# Side-chain changes in a minibinder against an archaeal carbamoyltransferase domain

The target is a carbamoyltransferase Kae1-like domain-containing protein from Archaea.

Target sequence: MVGGDLATTYPLRMAAGVLYERDDFEKFLYSNEDKFPHGREEIDVVLKEARKRKGITTTSCGRILDAASALLGICTRRTYEGEPAMKLESHAAGGKSYGIKPEIEWSNVAILDTSYLMNWLWENRNRNSKNLAFSVEEYIAEGLAEIAVDYAKREHVKSVAVSGGCAYNEHIVKAIRRKVEASSLIFLLNEKVPAGDGGISFGQAIVADAKMR

Starting binder sequence: MSKLDKENPNMSLAFDEEGEPYIFIALSDEDAEKLAKEIEEHPEKFGLVFYMKDGKLVVAKVEPKDN

Modelled complex:
Amino acid sequence: MVGGDLATTYPLRMAAGVLYERDDFEKFLYSNEDKFPHGREEIDVVLKEARKRKGITTTSCGRILDAASALLGICTRRTYEGEPAMKLESHAAGGKSYGIKPEIEWSNVAILDTSYLMNWLWENRNRNSKNLAFSVEEYIAEGLAEIAVDYAKREHVKSVAVSGGCAYNEHIVKAIRRKVEASSLIFLLNEKVPAGDGGISFGQAIVADAKMR
Amino acid sequence: MSKLDKENPNMSLAFDEEGEPYIFIALSDEDAEKLAKEIEEHPEKFGLVFYMKDGKLVVAKVEPKDN
């Protein structure tokens, strides 16, 4: 274990990467310092790092879910891998979407805007937290599915697969399945990440041919 | 660019054992790490990847390490 921070890694860092310039966010953090194991000193470090790196905004969808969990006060301290996102899922159960639509930029690439999501969540933070958590999950699921469906059609692909396992968010999986099947594509729950050594590779080098760069 | 581009991808175009293409979505950070490792080791097996950049999920073409 290093520096005492691994067991206390805070998903709030991801939210701060997006929201660090908001004065109301900074005030919120200090008003809730008792919810952080290292209090004000932790908040000082998080904000200082976000400002120094100009809001490290590169993050996975899982880290966005962790950030949402922390922002909503559902899980502000990670004691095991996946905990904030798992508690977000539990909290969202039985909720309703507020109807936030995925913000996708369609150009020569497709871009799902998760900073838009985090800002929306902050602006709406005082609404029903069950529905907020549900809305965050719906946004991610529908955004990923819409991009996957679009590229499946462009590449004449019949199937969309998601990795399986006990750590997966059932709401997100069901929402992706719903959109994939509504687009007449095959949904597969795949337990394994694609392995480069597991299949025939002839012809595969041309899949990303000249139309993409 | 290398530090900011060290995100693990969440989605890729991949091929099954029979060579049929499919879109794969990694829903956990663990699976995204495994996907990134497979892409690094076998870039010819993957056509497109989707990863986070500047708070956005973007698509990129997998490039071989050598020409």
């Amino acid at each position: 274990m290093v520096g005492g921070d691994l067991a206390t890694t805070y998903p709030l860092r991801m939210a701060a990467g997006v929201l660090y310039e908001r004065d109301d966010f900074e005030k919120f953090l200090y008003s809730n310092e008792d919810k952080f194991p290292h209090g004000r000193e932790e908040i000082d470090v998080v904000l200082k790092e976000a400002r120094k790196r100009k809001g490290i905004t590169t993050t996975s969808c899982g880290r966005i879910l962790d950030a949402a969990s922390a922002l909503l006060g559902i899980c502000t301290r990670r004691t095991y891998e996946g905990e904030p996102a798992m508690k977000l899922e539990s909290h969202a159960a039985g909720g309703k979407s507020y109807g936030i639509k995925p913000e996708i930029e369609w150009s020569n690439v497709a871009i799902l805007d998760t900073s838009y999501l985090m800002n929306w969540l902050w602006e709406n933070r005082n609404r029903n937290s069950k529905n907020l958590a549900f809305s965050v999950e719906e946004y991610i699921a529908e955004g990923l599915a819409e991009i996957a469906v679009d590229y499946a059609k462009r590449e004449h692909v019949k199937s969309v697969a998601v990795s399986g396992g006990c750590a997966y968010n059932e709401h997100i999986v069901k929402a992706i399945r719903r959109k994939v099947e509504a687009s007449s594509l095959i949904f597969l729950l795949n337990e394994k990440v694609p392995a480069g050594d597991g299949g025939i590779s002839f012809g595969q080098a041309i899949v990303a041919d000249a139309k993409m760069r | 660019m290398s530090k900011l581009d060290k995100e693990n991808p969440n989605m890729s175009l991949a091929f099954d054992e029979e060579g049929e293409p499919y879109i794969f979505i990694a829903l956990s950070d663990e699976d995204a790490e495994k996907l990134a490792k497979e892409i690094e080791e076998h870039p010819e097996k993957f056509g497109l990847v989707f990863y986070m950049k500047d708070g956005k999920l973007v698509v990129a073409k997998v490039e071989p390490k050598d020409n």

Every structure and effect described here comes from computational prediction, not from measurement.

## 1. L35→F, E44→L, F46→W, F50→W

The predicted affinity of this design comes out behind that of the starting binder, the first reference. In the reference, binder L35 and F46 rest against target P194, L35 also reaches V193, and binder F50 lies on target I147 and Y151. E44 is peripheral. The larger rings may overfill these sites, but the design cannot be placed reliably enough to tell.

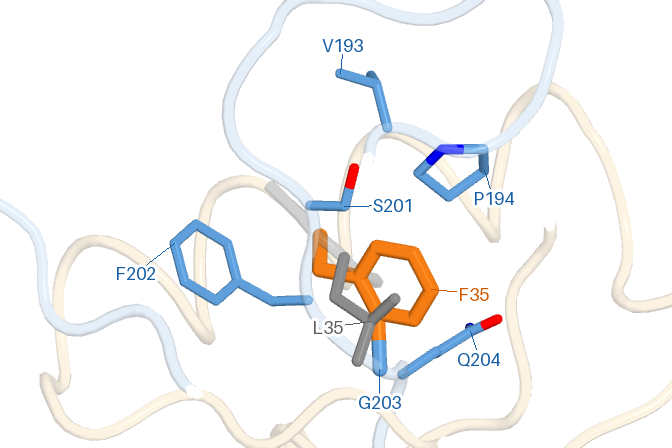
L35→F near target V193, P194 and F202, with the old side chain in gray, the new in orange and target residues in blue. Only one of the repeated predictions is pictured each time, with dashes for its possible hydrogen bonds; some don't hold up in repeat predictions, and the text doesn't count them.

## 2. E7→Y, L13→I, L35→I

These changes compromise predicted affinity. Binder Y7 gives up the glutamate's contact with target T58, and I35 keeps target V193 but lets go of P194. Binder I13 gains a firmer contact with target E155, while H42 leaves target G196. The small gain apparently does not cover the losses.

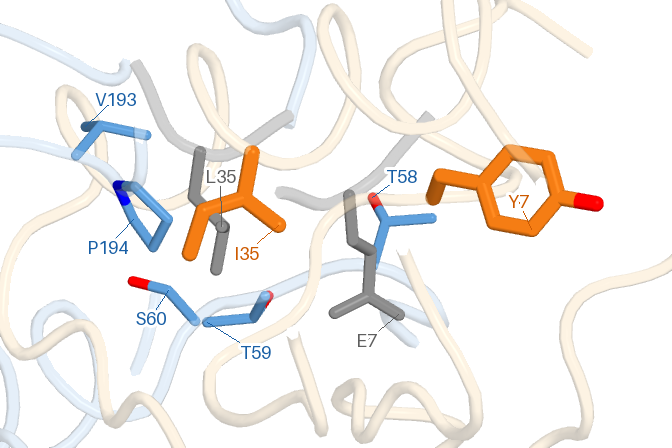
L35→I and E7→Y, with target T58, V193 and P194.

## 3. E7→K, S12→A, M52→F

What these changes do to predicted binding is strengthen it greatly, and all three pass into the new reference. Binder M52, on the third strand, touched target T58, T59, S60 and T114. F52 trades T58 for C61 and I64, so its ring plausibly fills a more hydrophobic recess. Neither K7 nor A12 holds the target steadily.

The binder also shifts, bringing L13 onto target V157, taking A14 off target P194, and lifting H42 and K45 from target G196. F52 is the likeliest contributor, though it is not tested alone.

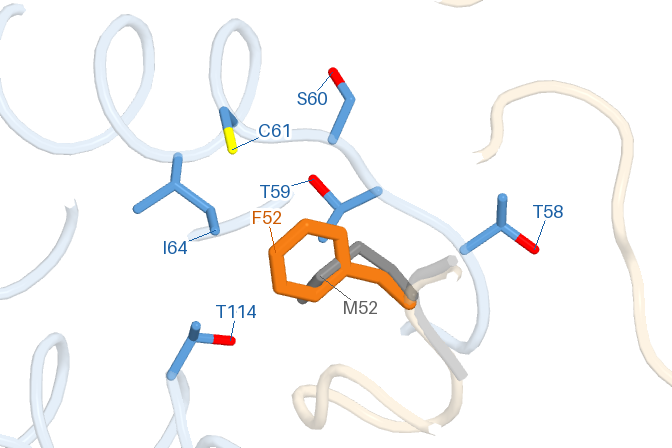
M52→F among target T59, S60, C61, I64 and T114.

## 4. D16→E, L27→A, D29→S

This design's predicted affinity falls far behind the reference's. Binder L27 covers the hydrophobic target residues V162, I172 and I176, whereas alanine offers only a backbone hydrogen bond to S163. Binder S29 loses the aspartate's hydrogen bond to target S60 and salt bridge with R63. E16 merely grazes the target. Shortening two well-engaged side chains probably explains the decline.

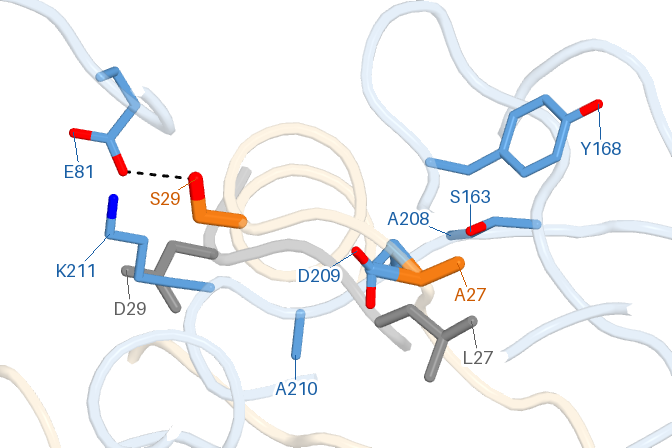
L27→A and D29→S, with target E81, S163 and Y168.

## 5. E20→R, I23→V, I25→R, D29→E

These changes severely compromise predicted affinity, leaving no dependable model of the complex. In the reference, the binder's second strand pairs with the target's sheet, I23 and I25 forming backbone hydrogen bonds to target S159, A161 and S163. Their side chains meet target A148, A152, V160, V162 and I176. Arginine at 25 would put a charge into this nonpolar surface, a likely cost, though the other changes may contribute.

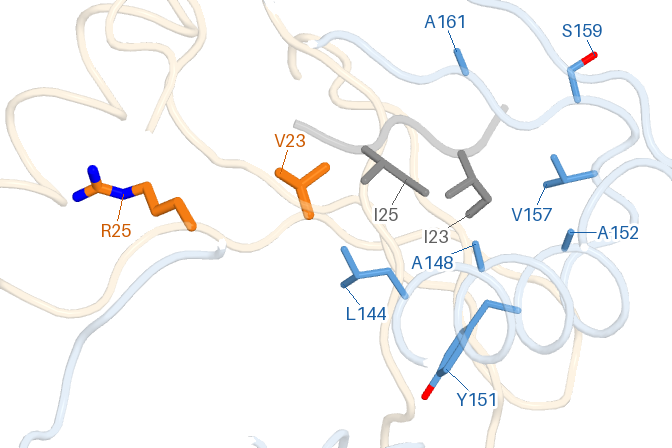
I23→V and I25→R, laid onto the reference pose, near target L144, A148, A152 and A161.

## 6. F24→W, I25→A, L48→V, F52→Q

The predicted effect is to weaken binding greatly, and the binder's position becomes uncertain. Binder A25 is probably too short to reach target V162 and I176, and Q52 puts a polar amide where a ring met target C61 and I64. Binder F24, against target A161, grows, while L48, against target Y151, shrinks. With so many contacts disturbed, no single cause stands out.

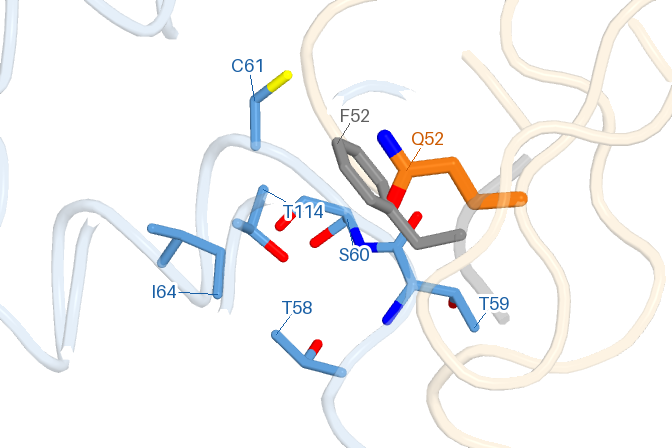
F52→Q beside target T59, S60, C61, I64 and T114.

## 7. L35→M, L48→Y, F52→M, L57→R

Set against the reference, this design comes out far behind in predicted affinity. Binder M52 touches only target T58 and T59, and Y48 loses target Y151. Binder R57 meets target I111 but forfeits the backbone hydrogen bond to L112, while G55 loses its backbone pairing with target T114. M35 finds no lasting contact. The binder's fourth strand seems to peel away as the pose shifts.

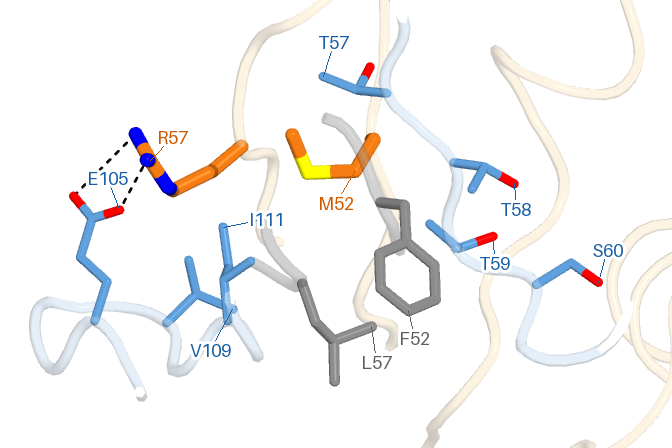
F52→M and L57→R, with target T58, T59 and I111.

## 8. N10→I, E17→D, F52→P, D54→P

These changes sharply reduce predicted affinity, and the binder sits in a different orientation. Binder P52 touches target T57 instead of the recess, and I10 moves from target S60 and C61 to A161 and L188. Positions 17 and 54 remain marginal. Proline lacks both a large side chain and a backbone NH, so it may disrupt the third strand as well as its contacts.

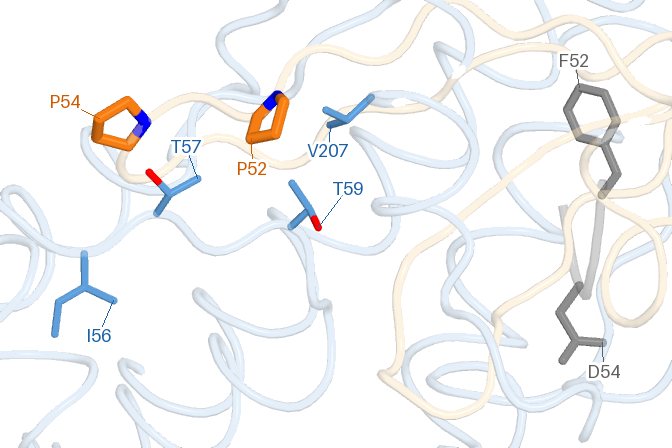
F52→P and D54→P near target I56, T57 and T59, with the old binder laid onto the new pose.

## 9. S28→D, D29→E, D54→P

Here the modelled effect is to weaken binding greatly. Locally, little looks amiss: binder E29 retains its bonds to target S60 and R63, D28 adds a hydrogen bond to the backbone of target G165, and P54 touches target T57. But the pose shifts, separating binder L13, F24 and I25 from target V157, A161 and I176, respectively. Those hydrophobic losses may outweigh the polar gain.

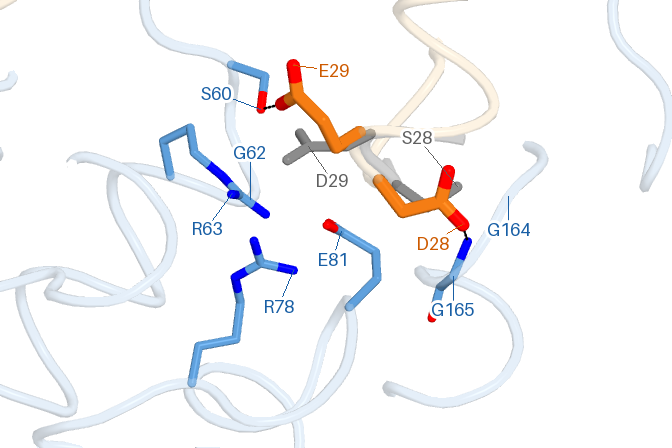
D29→E and S28→D, with target S60, R63, G164 and G165.

## 10. L27→K, K34→R, L48→Y

Predicted affinity comes out far behind the reference, with no trustworthy pose. Binder K27 would bring a charge to target V162, I172 and I176. Together with design 4, this suggests that the patch needs nonpolar bulk. However, Y48 also replaces a leucine that contacts target Y151, and the effect of R34, at the interface's fringe, is unknown.

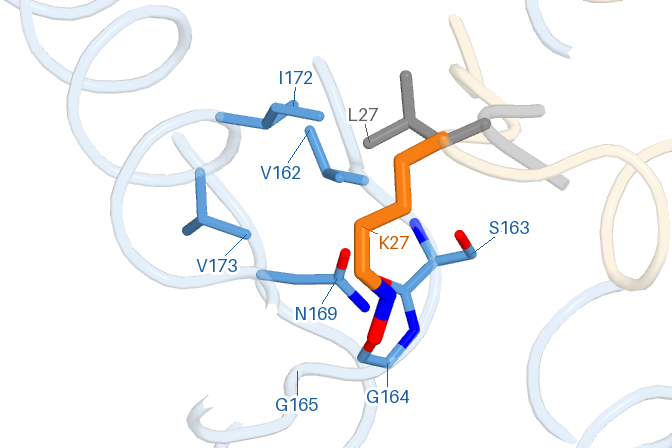
L27→K beside target V162, S163 and I172.

## 11. D16→S, F24→I, I25→E

These changes badly compromise predicted affinity, and the complex cannot be modelled with confidence. Binder D16 has no stable contact to lose, but I24 removes a ring from target A161 and F202, and E25 points a carboxylate toward target V160, V162 and I176. Burying that charge is probably costly. Arginine, alanine and glutamate at 25 all accompany large predicted losses.

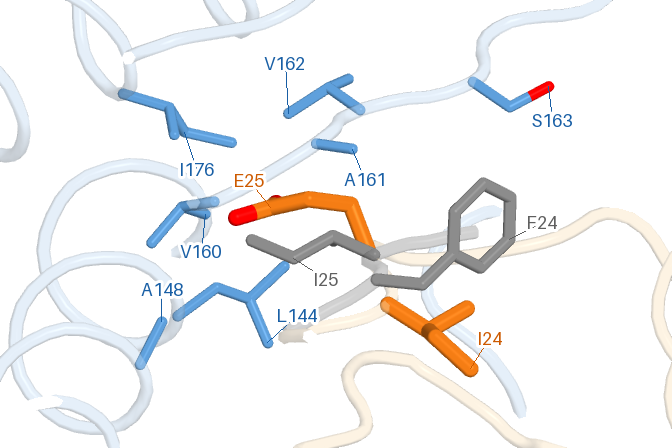
I25→E and F24→I, laid onto the reference pose, near target V160, A161, V162 and I176.

## 12. N10→I, A14→P, F52→M

What these changes do to predicted binding is weaken it. Binder M52 keeps target T59, S60 and T114 but misses C61 and I64, and I10 also loses target C61. New contacts, including binder P14 and E38 with target P194, do not make up the difference. The result supports a role for the ring at 52.

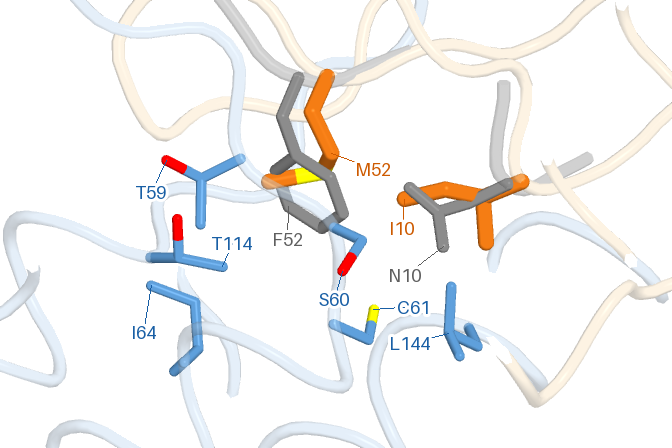
F52→M and N10→I, with target S60, C61, I64 and T114.

## 13. E17→Q, F24→L, A26→S, E38→Q

This design's predicted affinity lands far behind the reference's. Binder L24 keeps target A161 and S163 and exchanges F202 for V193, which Q38 also reaches. Q17 and S26 only skim the surface. As the binder shifts, its D31 loses a hydrogen bond to target S163, and its E30 approaches the like-charged target E81. These indirect effects may matter more than the changed side chains' own contacts.

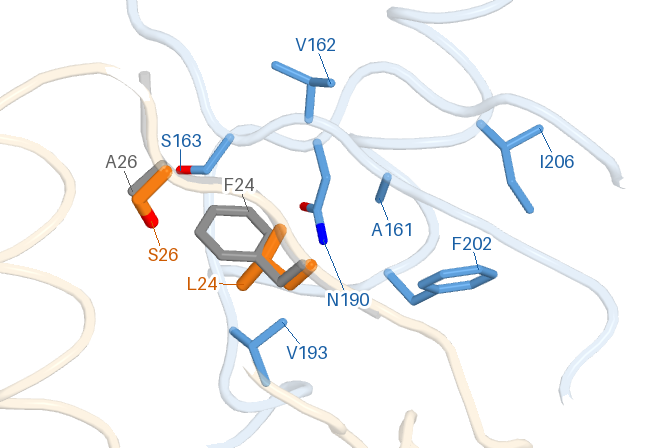
F24→L and A26→S, with target A161, S163, V193 and F202.

## 14. D5→Q, D16→R, L48→W

These changes lower predicted affinity. Binder W48 preserves the leucine's contacts with target Y151 and E155 and adds a hydrogen bond to E155, while Q5 and R16 stay unengaged. The pose shifts and binder F24 leaves target A161, but the contacts give no clear explanation for the result.

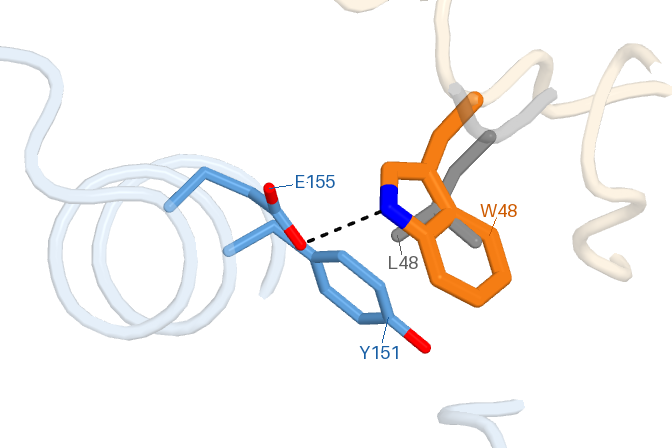
L48→W against target Y151 and E155.

## 15. Y22→D, F24→V, L57→V

The expected effect is to weaken binding greatly, and no convincing pose emerges. In the reference, binder Y22 and F24 lie across target S159, A161 and S163. Aspartate and valine would cover much less of that strand, and the aspartate adds a charge. Valine at 57 could still pair with target L112 through its backbone, so the second-strand changes are the stronger suspects.

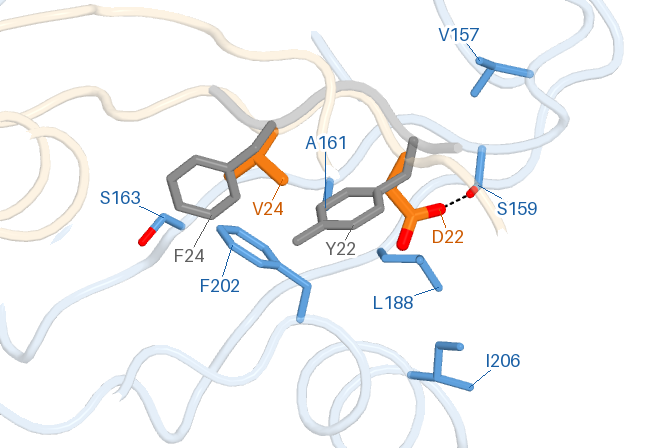
Y22→D and F24→V, with target S159, A161, S163 and F202.

## 16. D16→I, D29→Y, F50→Y, L57→R

In predicted affinity, this design trails the reference by a wide margin. Binder Y29 leans on target S60 and G62 but loses the hydrogen bond and the salt bridge with R63. Binder Y50 leaves target I147, R57 again loses its pairing with target L112, and I16 makes no stable contact. The unchanged binder F52 slips off target T59, S60 and C61, suggesting that the damage spreads beyond the altered sites.

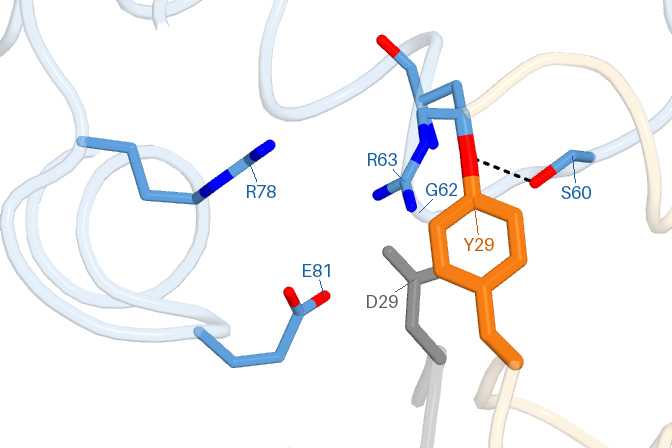
D29→Y near target S60, G62 and R63.

## 17. S2→K, N10→P, A14→V, F24→L

These changes boost predicted affinity, and all four enter the new reference. Binder P10, in a loop, exchanges target S60 for L144 while keeping C61, a setting that suits its nonpolar ring. Binder L24 keeps target A161 and trades S163 and F202 for E191 and V193. V14 brushes target P194, and K2 stays free.

Binder N8 now meets target S60, D29 bonds to the backbone of target G62, and E38 reaches target P194, although M11 leaves target L144. Since F24→L also appears in design 13, its value probably depends on its companions, and no change can be credited alone.

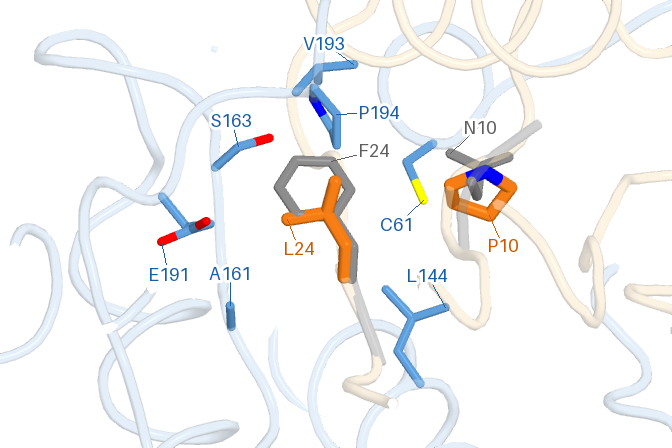
F24→L and N10→P, with target C61, L144, A161, E191 and V193.

## 18. N8→Y, E38→Q, F52→Y, L57→M

What these changes do to predicted binding is weaken it. Binder Y52 hydrogen-bonds to the backbone of target C61 but loses I64 and T114, and Q38 loosens from target P194 and A195. Binder Y8 adds target T58, and M57 extends to target L144 and I147, yet P10 loses target C61 and L144. The hydroxyl at 52 may keep the ring from seating fully.

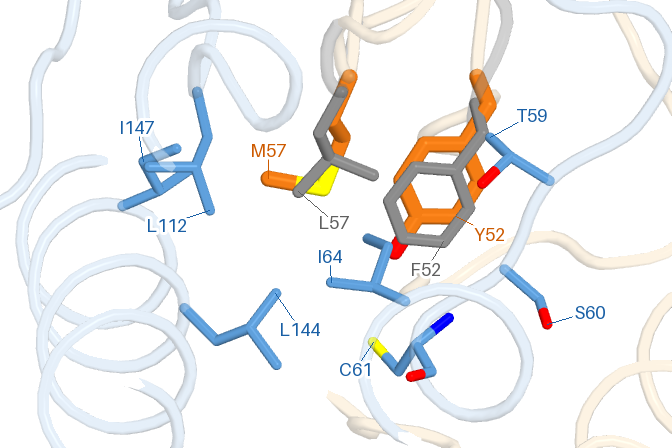
F52→Y and L57→M, with target C61, I64, L112, L144 and I147.

## The resulting binder

Design 17 is the best overall, with a confidently modelled interface and predicted binding far stronger than the starting binder's. It carries S2→K, E7→K, N10→P, S12→A, A14→V, F24→L and M52→F.

Final binder sequence: MKKLDKKNPPMALVFDEEGEPYILIALSDEDAEKLAKEIEEHPEKFGLVFYFKDGKLVVAKVEPKDN

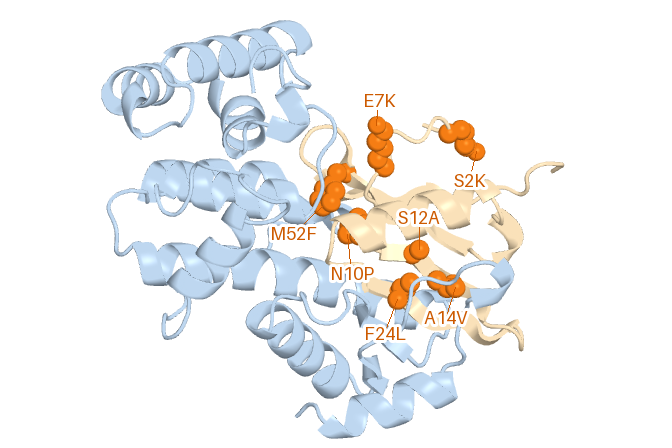
The final complex, with the target in pale blue, the binder in pale orange and side chains that differ from the start as orange spheres.

## What the target wants

The predictions favor a binder that pairs backbone with the target in two places: binder I23 and I25 along target S159 to S163, and binder G55 and L57 along target L112 to S115.

Around this framework they favor nonpolar side chains. Binder I23, I25 and L27 cover target A148, V160, V162, I172 and I176, with Y22 and L24 lying across target A161. Binder L48 and F50 flank target Y151. Phenylalanine at 52 reaches target C61 and I64, with P10 nearby against target C61 and L144. On the polar side, binder D29 bonds to target S60 and G62, and D31 to target S163.

The predictions disfavor charge or truncation at binder 25 and 27, small side chains at 22 and 24, arginine at 57, and every tested replacement of F52, L48 or D29. These preferences are inferred from grouped changes. Across them, an added hydrogen bond seldom appears to repay a shift that loosens the hydrophobic contacts.